Target, an HMA domain-containing protein from Actinomycetaceae: MANIDLDVKGMTCGHCVMSVTEELSEIGTVESVNVDLSGNADVASKVHVSTTGDVSDDELRDAIVEAGFELAGINR

Starting antibody Fv: VH: QVQLQQWGAGLLKPSETLSLTCAVYGGSTINVLYSWIRQPPGKGLEWIGEITNNGKTNYNPSLKSRVTMSVDTSKNQFSLKVSSVTAADTAVYFCARWDAQNLEMDVWGKGTTVTVSS VL: QSVLTQPPSASGTPGQRVSISCSGSSSNIGASNVWWYQQLPGTAPKLLIFNNDKRPSGVPDRFSGSKSGTSASLAISGLRSEDEADYYCAAFDRKEDELVFGTGTKVTVL

In silico complex, binder last:
Amino acid sequence: MANIDLDVKGMTCGHCVMSVTEELSEIGTVESVNVDLSGNADVASKVHVSTTGDVSDDELRDAIVEAGFELAGINR
Amino acid sequence: QVQLQQWGAGLLKPSETLSLTCAVYGGSTINVLYSWIRQPPGKGLEWIGEITNNGKTNYNPSLKSRVTMSVDTSKNQFSLKVSSVTAADTAVYFCARWDAQNLEMDVWGKGTTVTVSS
Amino acid sequence: QSVLTQPPSASGTPGQRVSISCSGSSSNIGASNVWWYQQLPGTAPKLLIFNNDKRPSGVPDRFSGSKSGTSASLAISGLRSEDEADYYCAAFDRKEDELVFGTGTKVTVL
């Protein structure tokens, strides 16, 4: 089990959080997603991702972009 | 199973402050969003705002100057205040809880009818 | 104040297909996922579709959603009398920083 922290801009409401969580959860090795919503579009929200196996930076970025937001940072 | 129960005064005079409370029974408090939505008689749904469990808010810009939301984590309750009410604030007010860890599940209260007299 | 436009009504006979449009803009539907809610008479709204086209557990597969450009659509196939309700789309508007609901569509079953 590994933990990855994402900085995600543009998330202001519950439906935005739901979209990010769904897209990340579709990655087969993602076990859980925990969003610390900033509530301000210009301030990155912290997204904590728990994994059971490898997840590439491209997979994470693609999920965030598909949800409609900007991936501003990845911390492994 | 998460359940919401909501309450508050249903009849107000113009200029008074609307105050509603929603209690949350069950479910996680981690990474959840609480919201208020209203529906005037015979009309559609209007989002009022939302609040996180740690108190961060986002409000409908057209209502923001009159709206305050709060959360009481010791009681698992969240609240809405709307100041300076008029007849235009007459509506059914719903509380809702959105669970970011289970995206397909949201839960709504049954609604509280609020009437502002003319 | 932003709004998503829906037809005020739609109707069909049992077994038919009904589609409900939801028209928005580049700042809401064009930039954000779409949710659909069903509101039976006298009740609170219930989530019917999330993330444009996904169904929560317990929602029949005769309900489907789609999104293209700045518009979304909800389809009800195999229409049943229990589907008589109001239907609302919703999307976040990134320009106005708000969640916006559609104007609502009353579905009538003959």

The site centres on a helical stretch of the target bearing Gly14, His15, Val17, Met18, Ser19, Thr21 and Glu22. Around it lie Thr12 and Cys13 in the preceding loop, the strand from Ser32 to Asp36, the loop from Leu37 to Gly39, and Ala67 and Gly68.

Binder residues are marked HC (heavy chain) or LC (light chain), and unmarked residues are the target's. Numbering runs sequentially along each chain, not by an antibody scheme. All structures, and the binding effects judged from them, are computed rather than measured.

## Trial 1: LC N51R

LC Asn51, in CDR-L2, rests against Glu22 and is changed to arginine. With LC N51R, the predicted interaction is essentially undisturbed, and the starting design remains the parent sequence, on which the next trial builds. The arginine forms salt bridges with Glu22, Glu23 and Glu26, while HC Asn31 loses its packing against Val35. The cost of desolvating these charges may offset their attraction.

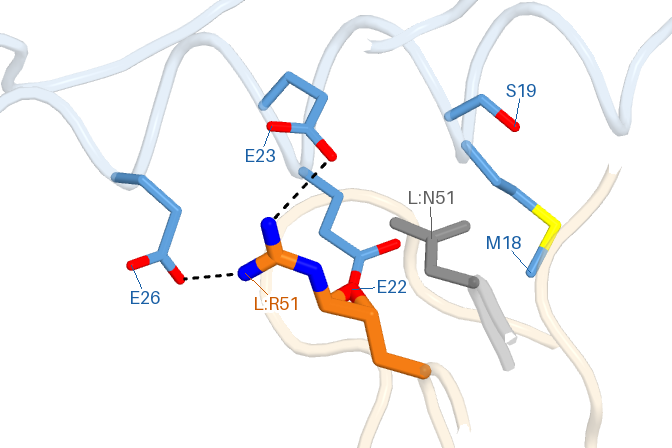
LC N51R, with the old side chain in gray, the new one in orange, and target Met18, Ser19, Glu22, Glu23 and Glu26 in blue. The close-ups each come from a single predicted structure, whose polar contacts are dashed; the text goes by what most predictions agree on, which may be fewer bonds.

## Trial 2: HC W98T and HC Q101L

Both mutations fall in CDR-H3, where HC Trp98 lies against His15 and Met18, and HC Gln101 grazes Thr21, Val33 and Asn34. The way I see it, the pair is a loss for predicted binding, and it is dropped. The variant cannot be placed reliably on the target, so there are no contacts to explain the result or to assign it to either mutation.

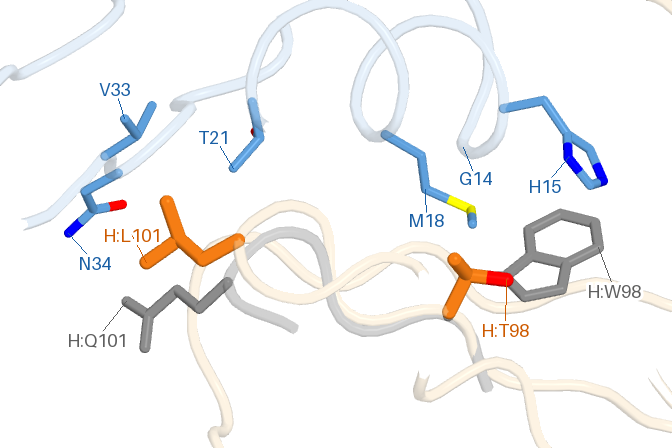
HC W98T and HC Q101L laid onto the parent sequence's pose, near target His15, Met18, Thr21, Val33 and Asn34.

## Trial 3: HC T52Y

HC Thr52, in CDR-H2, only just reaches Leu37. For the HC T52Y variant, predicted affinity rises, and it becomes the parent sequence. The tyrosine sits against Val17 and Leu37 and hydrogen-bonds to the Val35 backbone. Nearby, HC Asn54 gains hydrogen bonds to Asp36 and the Leu37 backbone, although packing is lost between HC Asn31 and Val35 and between LC Asn51 and Glu22. Tyrosine probably suits this spot because its ring spans hydrophobic side chains while its hydroxyl can reach the strand.

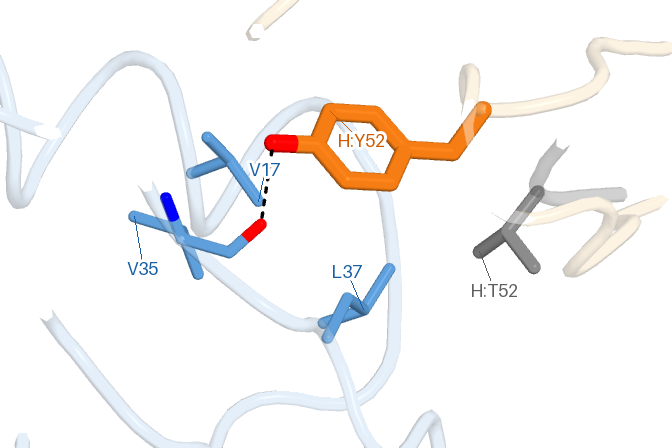
HC T52Y with target Val17, Val35 and Leu37.

## Trial 4: HC W98L

Leucine replaces HC Trp98, the large aromatic residue beside Met18. Under HC W98L, the modelled interaction is much the same, and the parent sequence stands. Leucine still meets Met18, though neighbouring binder residues lose packing against His15, Met18 and Asn34. The indole ring appears dispensable for covering this methionine.

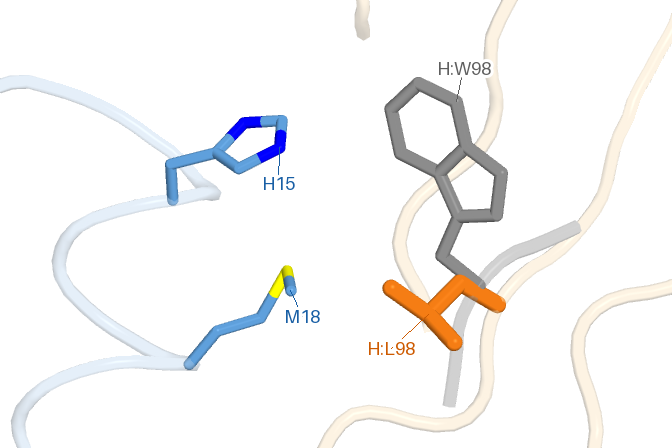
HC W98L beside target His15 and Met18.

## Trial 5: LC N51K and LC D97K

LC Asn51 now hydrogen-bonds to Glu22, and LC Asp97, in CDR-L3, to Thr12. I read the change of both to lysine as a gain for predicted binding, and both are carried forward. LC Lys51 lies along Glu22 and forms salt bridges with it and Glu26, while LC Lys97 touches Thr12 without the hydrogen bond. A better charge match to the acidic target is plausible. However, neither mutation is isolated, and arginine at LC 51 makes similar bridges with no clear benefit.

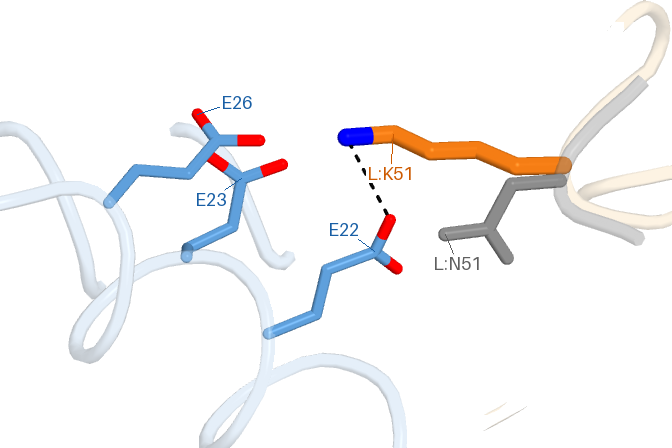
LC N51K facing target Glu22, Glu23 and Glu26.

## Trial 6: HC Y52I and HC N58I

In CDR-H2, HC Tyr52 engages Val17, Leu37 and the Val35 backbone, and HC Asn58 touches Cys13. For the double isoleucine variant, predicted affinity falls steeply, so the parent sequence is kept. HC Ile58 still meets Cys13, but HC Ile52 retains only Leu37. Losing the tyrosine's reach and hydrogen bond is the likelier cause, though HC N58I may contribute.

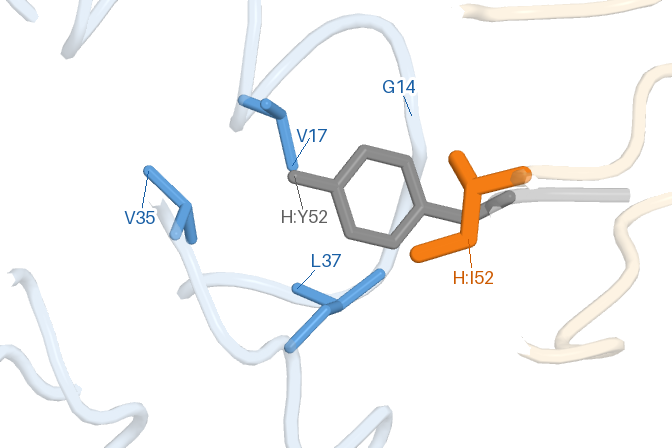
HC Y52I with target Gly14, Val17, Val35 and Leu37.

## Trial 7: HC L103R

HC Leu103, in CDR-H3, leans on Met18 and Glu22. With HC L103R, the predicted interaction is about unchanged, and leucine stays. Arginine keeps the Met18 contact and adds a salt bridge to Glu22, but contacts elsewhere lapse, including the hydrogen bond from HC Asn54 to Asp36. These changes may cancel, and Glu22 already has a partner in LC Lys51.

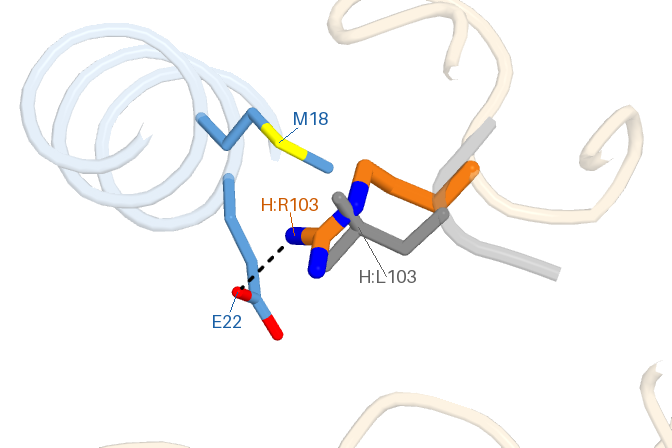
HC L103R beside target Met18 and Glu22.

## Trial 8: HC A100Y and LC F92L

HC Ala100, in CDR-H3, sits against Met18 and Thr21, and LC Phe92, in CDR-L3, against Cys13 and His15. As I see it, this pair of mutations is a large loss for modelled binding, and neither is kept. HC Tyr100 covers Gly14, Val17 and Met18 and bonds to the Gly14 backbone, but leaves Thr21. LC Leu92 holds His15 and trades Cys13 for Met18. Hydrogen bonds from HC Asn31 to Val35 and HC Asn54 to Asp36 disappear. The bulky tyrosine may displace neighbouring loops, or the missing phenyl ring may be what matters.

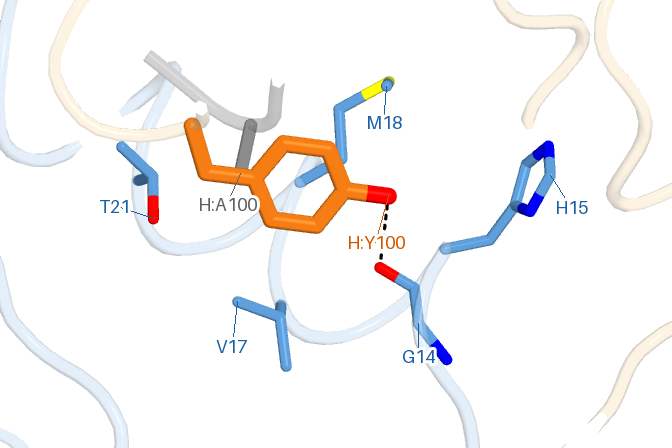
HC A100Y with target Gly14, His15, Val17, Met18 and Thr21.

## Trial 9: HC Y52I and LC K51N

HC Tyr52 spans Val17, Val35 and Leu37, while LC Lys51 pairs with Glu22 and Glu26. For the variant replacing both, expected affinity drops far below that of the parent sequence, which is retained. HC Ile52 again reaches only Leu37, and HC Asn54 loses its bonds to Asp36 and Leu37. LC Asn51 touches and hydrogen-bonds to Glu22 but cannot form salt bridges. A second large loss involving HC Y52I points toward the tyrosine, although the lost charge could add to it.

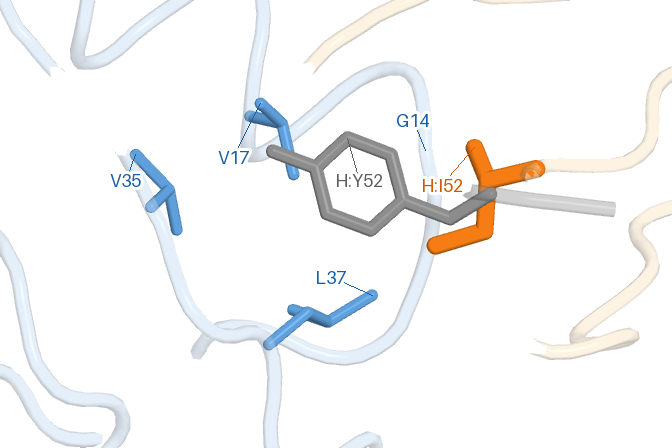
HC Y52I in this variant, near target Gly14, Val17, Val35 and Leu37.

## Trial 10: HC N54I

HC Asn54, in CDR-H2, hydrogen-bonds to Asp36 and the Leu37 backbone. Due to HC N54I, the predicted interaction is undermined, and asparagine stays. Isoleucine finds no lasting contact with the target. The end of the strand seems to call for a polar partner, which a hydrocarbon side chain cannot supply.

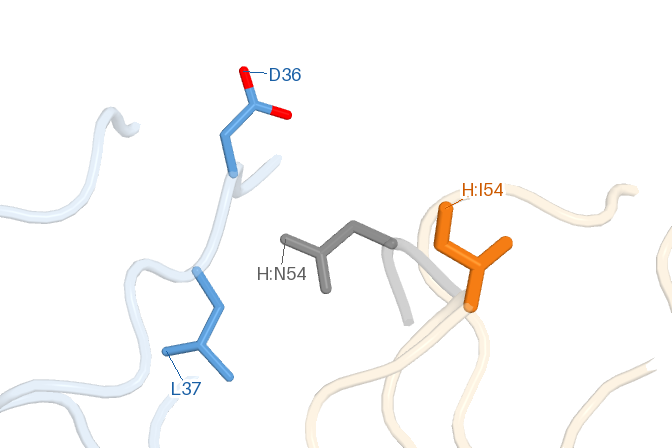
HC N54I beside target Asp36 and Leu37.

## Trial 11: HC A100I

HC Ala100 offers only a methyl group to Met18 and Thr21. To my eye, HC A100I is a gain for predicted binding, and it enters the parent sequence. Isoleucine keeps both contacts and adds Val17. Fuller coverage of this largely hydrophobic helix face probably outweighs the losses elsewhere, which include the bond from HC Asn31 to the Val35 backbone.

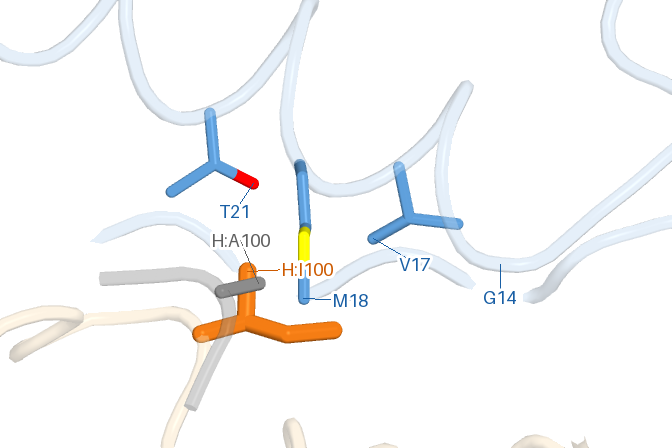
HC A100I with target Gly14, Val17, Met18 and Thr21.

## Trial 12: HC W98R, HC I100V and LC K51R

HC Trp98 touches Met18, and HC Ile100 covers Val17, Met18 and Thr21. LC Lys51 lies against Glu22 and forms a salt bridge with Glu26. For the triple variant, computed affinity falls sharply, and all three mutations are discarded. Both arginines preserve their predecessors' contacts, but HC Val100 no longer reaches Thr21. Hydrogen bonds also vanish from HC Asn31 to Val33, HC Glu50 to Gly14 and HC Asn54 to Asp36. A charge beside hydrophobic Met18 may unsettle the interface, with the shorter valine adding to the cost, but the effects cannot be separated.

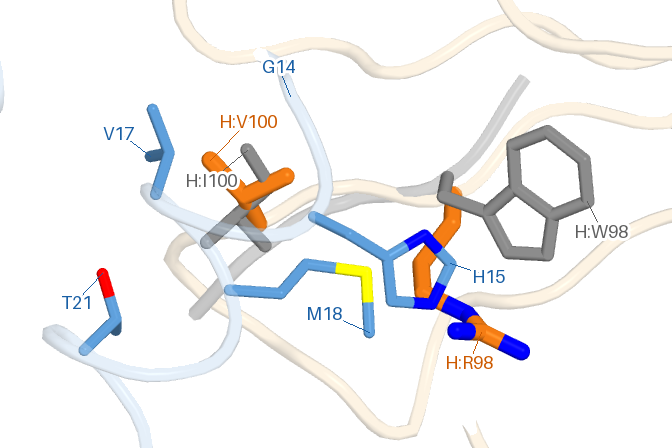
HC W98R and HC I100V with target Gly14, His15, Val17, Met18 and Thr21.

## Trial 13: HC K56V, HC W98T and LC K97A

HC Lys56, in CDR-H2, rests on Leu37 and Ser38, HC Trp98 meets Met18, and LC Lys97 merely brushes Thr12. Due to these three mutations, the predicted interaction is reinforced, and the variant becomes the parent sequence. HC Val56 contacts Leu37 and Gly39, HC Thr98 keeps Met18, and LC Ala97 has no stable partner. A compact hydrophobic residue may fit the Leu37 loop better than lysine, but the credit belongs to the set. Since HC W98T is accommodated here, the loss in trial 2 may reflect HC Q101L or the different surrounding sequence.

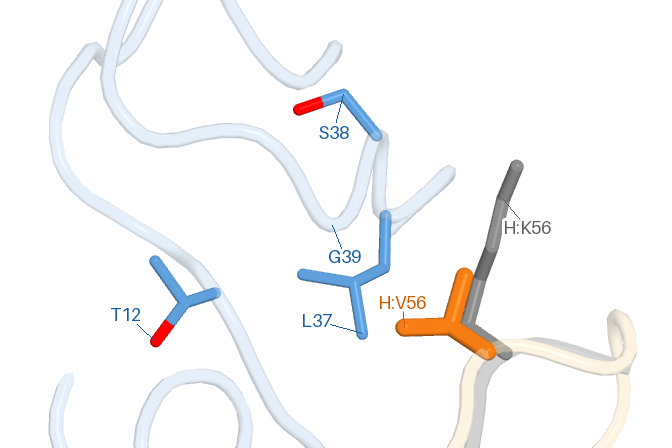
HC K56V with target Thr12, Leu37, Ser38 and Gly39.

## Trial 14: LC R94K

LC Arg94, in CDR-L3, hydrogen-bonds to Ser19 and the Ala67 backbone. The way I see it, LC R94K is a non-event for predicted binding, and arginine remains. Lysine only skims those residues, which suggests that the hydrogen bonds add little net stability.

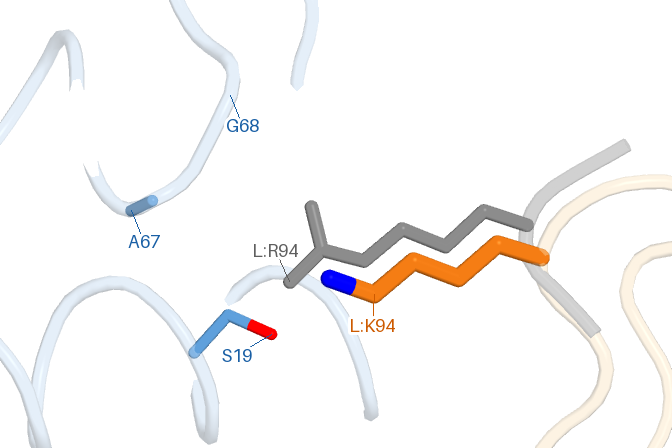
LC R94K near target Ser19, Ala67 and Gly68.

## Trial 15: HC L103V

HC Leu103 now contacts only Met18. For the HC L103V variant, predicted affinity stays about level, and the parent sequence is unchanged. The shorter valine makes no persistent target contact. Met18 is probably covered well enough by HC Leu33, HC Thr98 and HC Ile100.

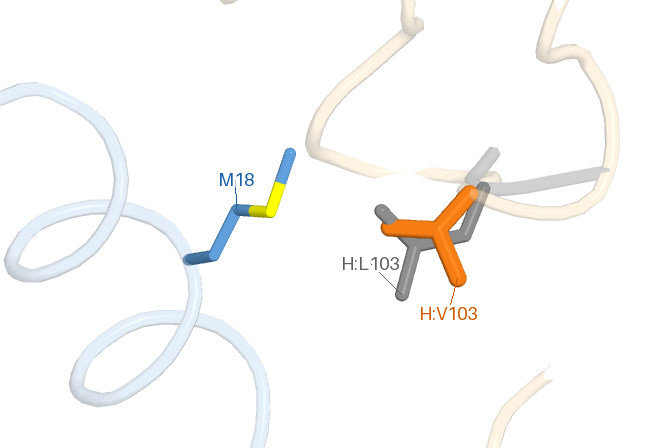
HC L103V beside target Met18.

## Trial 16: HC M105D, HC D106Q and LC K95R

HC Met105 and HC Asp106, in CDR-H3, and LC Lys95, in CDR-L3, have no regular contact with the target. With all three mutated, the modelled interaction is essentially undisturbed, and none is adopted. The new residues also stay clear of the target, which likely explains the result, although HC Asn31 picks up a contact with Asn34.

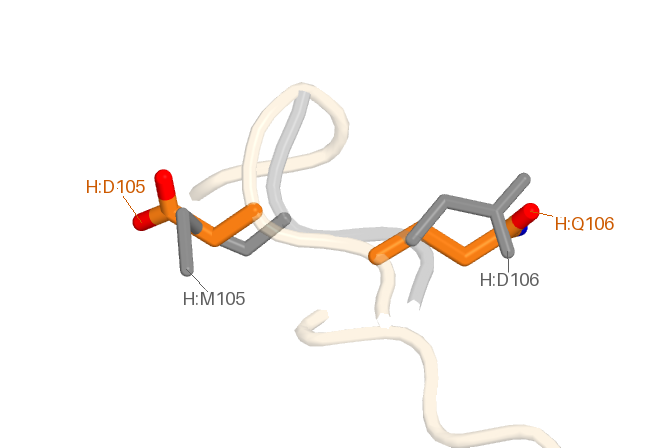
HC M105D and HC D106Q, with no target residue near enough to draw.

## The resulting design

The best design overall is that of trial 13: VH: QVQLQQWGAGLLKPSETLSLTCAVYGGSTINVLYSWIRQPPGKGLEWIGEIYNNGVTNYNPSLKSRVTMSVDTSKNQFSLKVSSVTAADTAVYFCARTDIQNLEMDVWGKGTTVTVSS VL: QSVLTQPPSASGTPGQRVSISCSGSSSNIGASNVWWYQQLPGTAPKLLIFKNDKRPSGVPDRFSGSKSGTSASLAISGLRSEDEADYYCAAFDRKEAELVFGTGTKVTVL

It differs from the start by HC T52Y, HC K56V, HC W98T, HC A100I, LC N51K and LC D97A. Its predicted binding is far better than that of the starting design, and its interface is modelled with confidence.

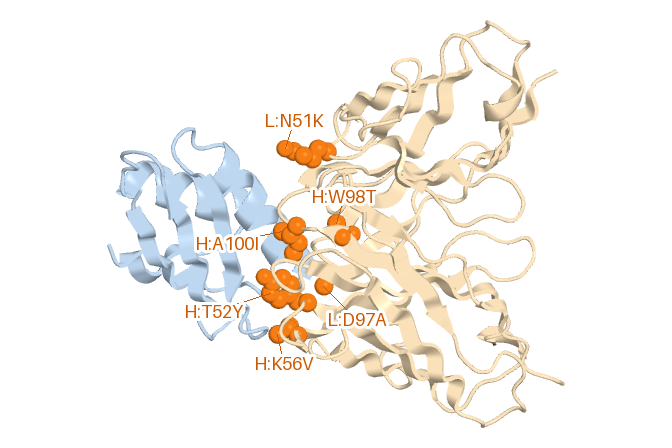
The final complex, with the target in pale blue, the binder in pale orange and the side chains that differ from the start as orange spheres.

## What this target wants from a binder

The predictions favor hydrophobic coverage of Val17, Met18 and Leu37, bordered by hydrogen bonds to the target backbone. Single mutations give the clearest support to three positions. HC 52 does well with a tyrosine that spans Val17 and Leu37 and bonds to Val35. HC 100 suits a medium aliphatic residue such as isoleucine across Val17, Met18 and Thr21, and HC 54 suits a polar asparagine at the Leu37 backbone.

Valine at HC 56, threonine at HC 98 and lysine at LC 51 are favored only as parts of combinations. HC Glu50, which bonds to Gly14 and His15, and LC Phe92, which covers Cys13 and His15, are sensible to keep, though neither is tested alone. HC 103 and LC 94 tolerate the substitutions tried, and HC 98 can accept a smaller uncharged residue.

The predictions argue against isoleucine at HC 54 and, from combined mutations, against isoleucine at HC 52, tyrosine at HC 100 and arginine at HC 98. Extra salt bridges to the acidic patch around Glu22 bring no clear predicted gain on their own, so the fit against the helix face and the adjoining strand should come first.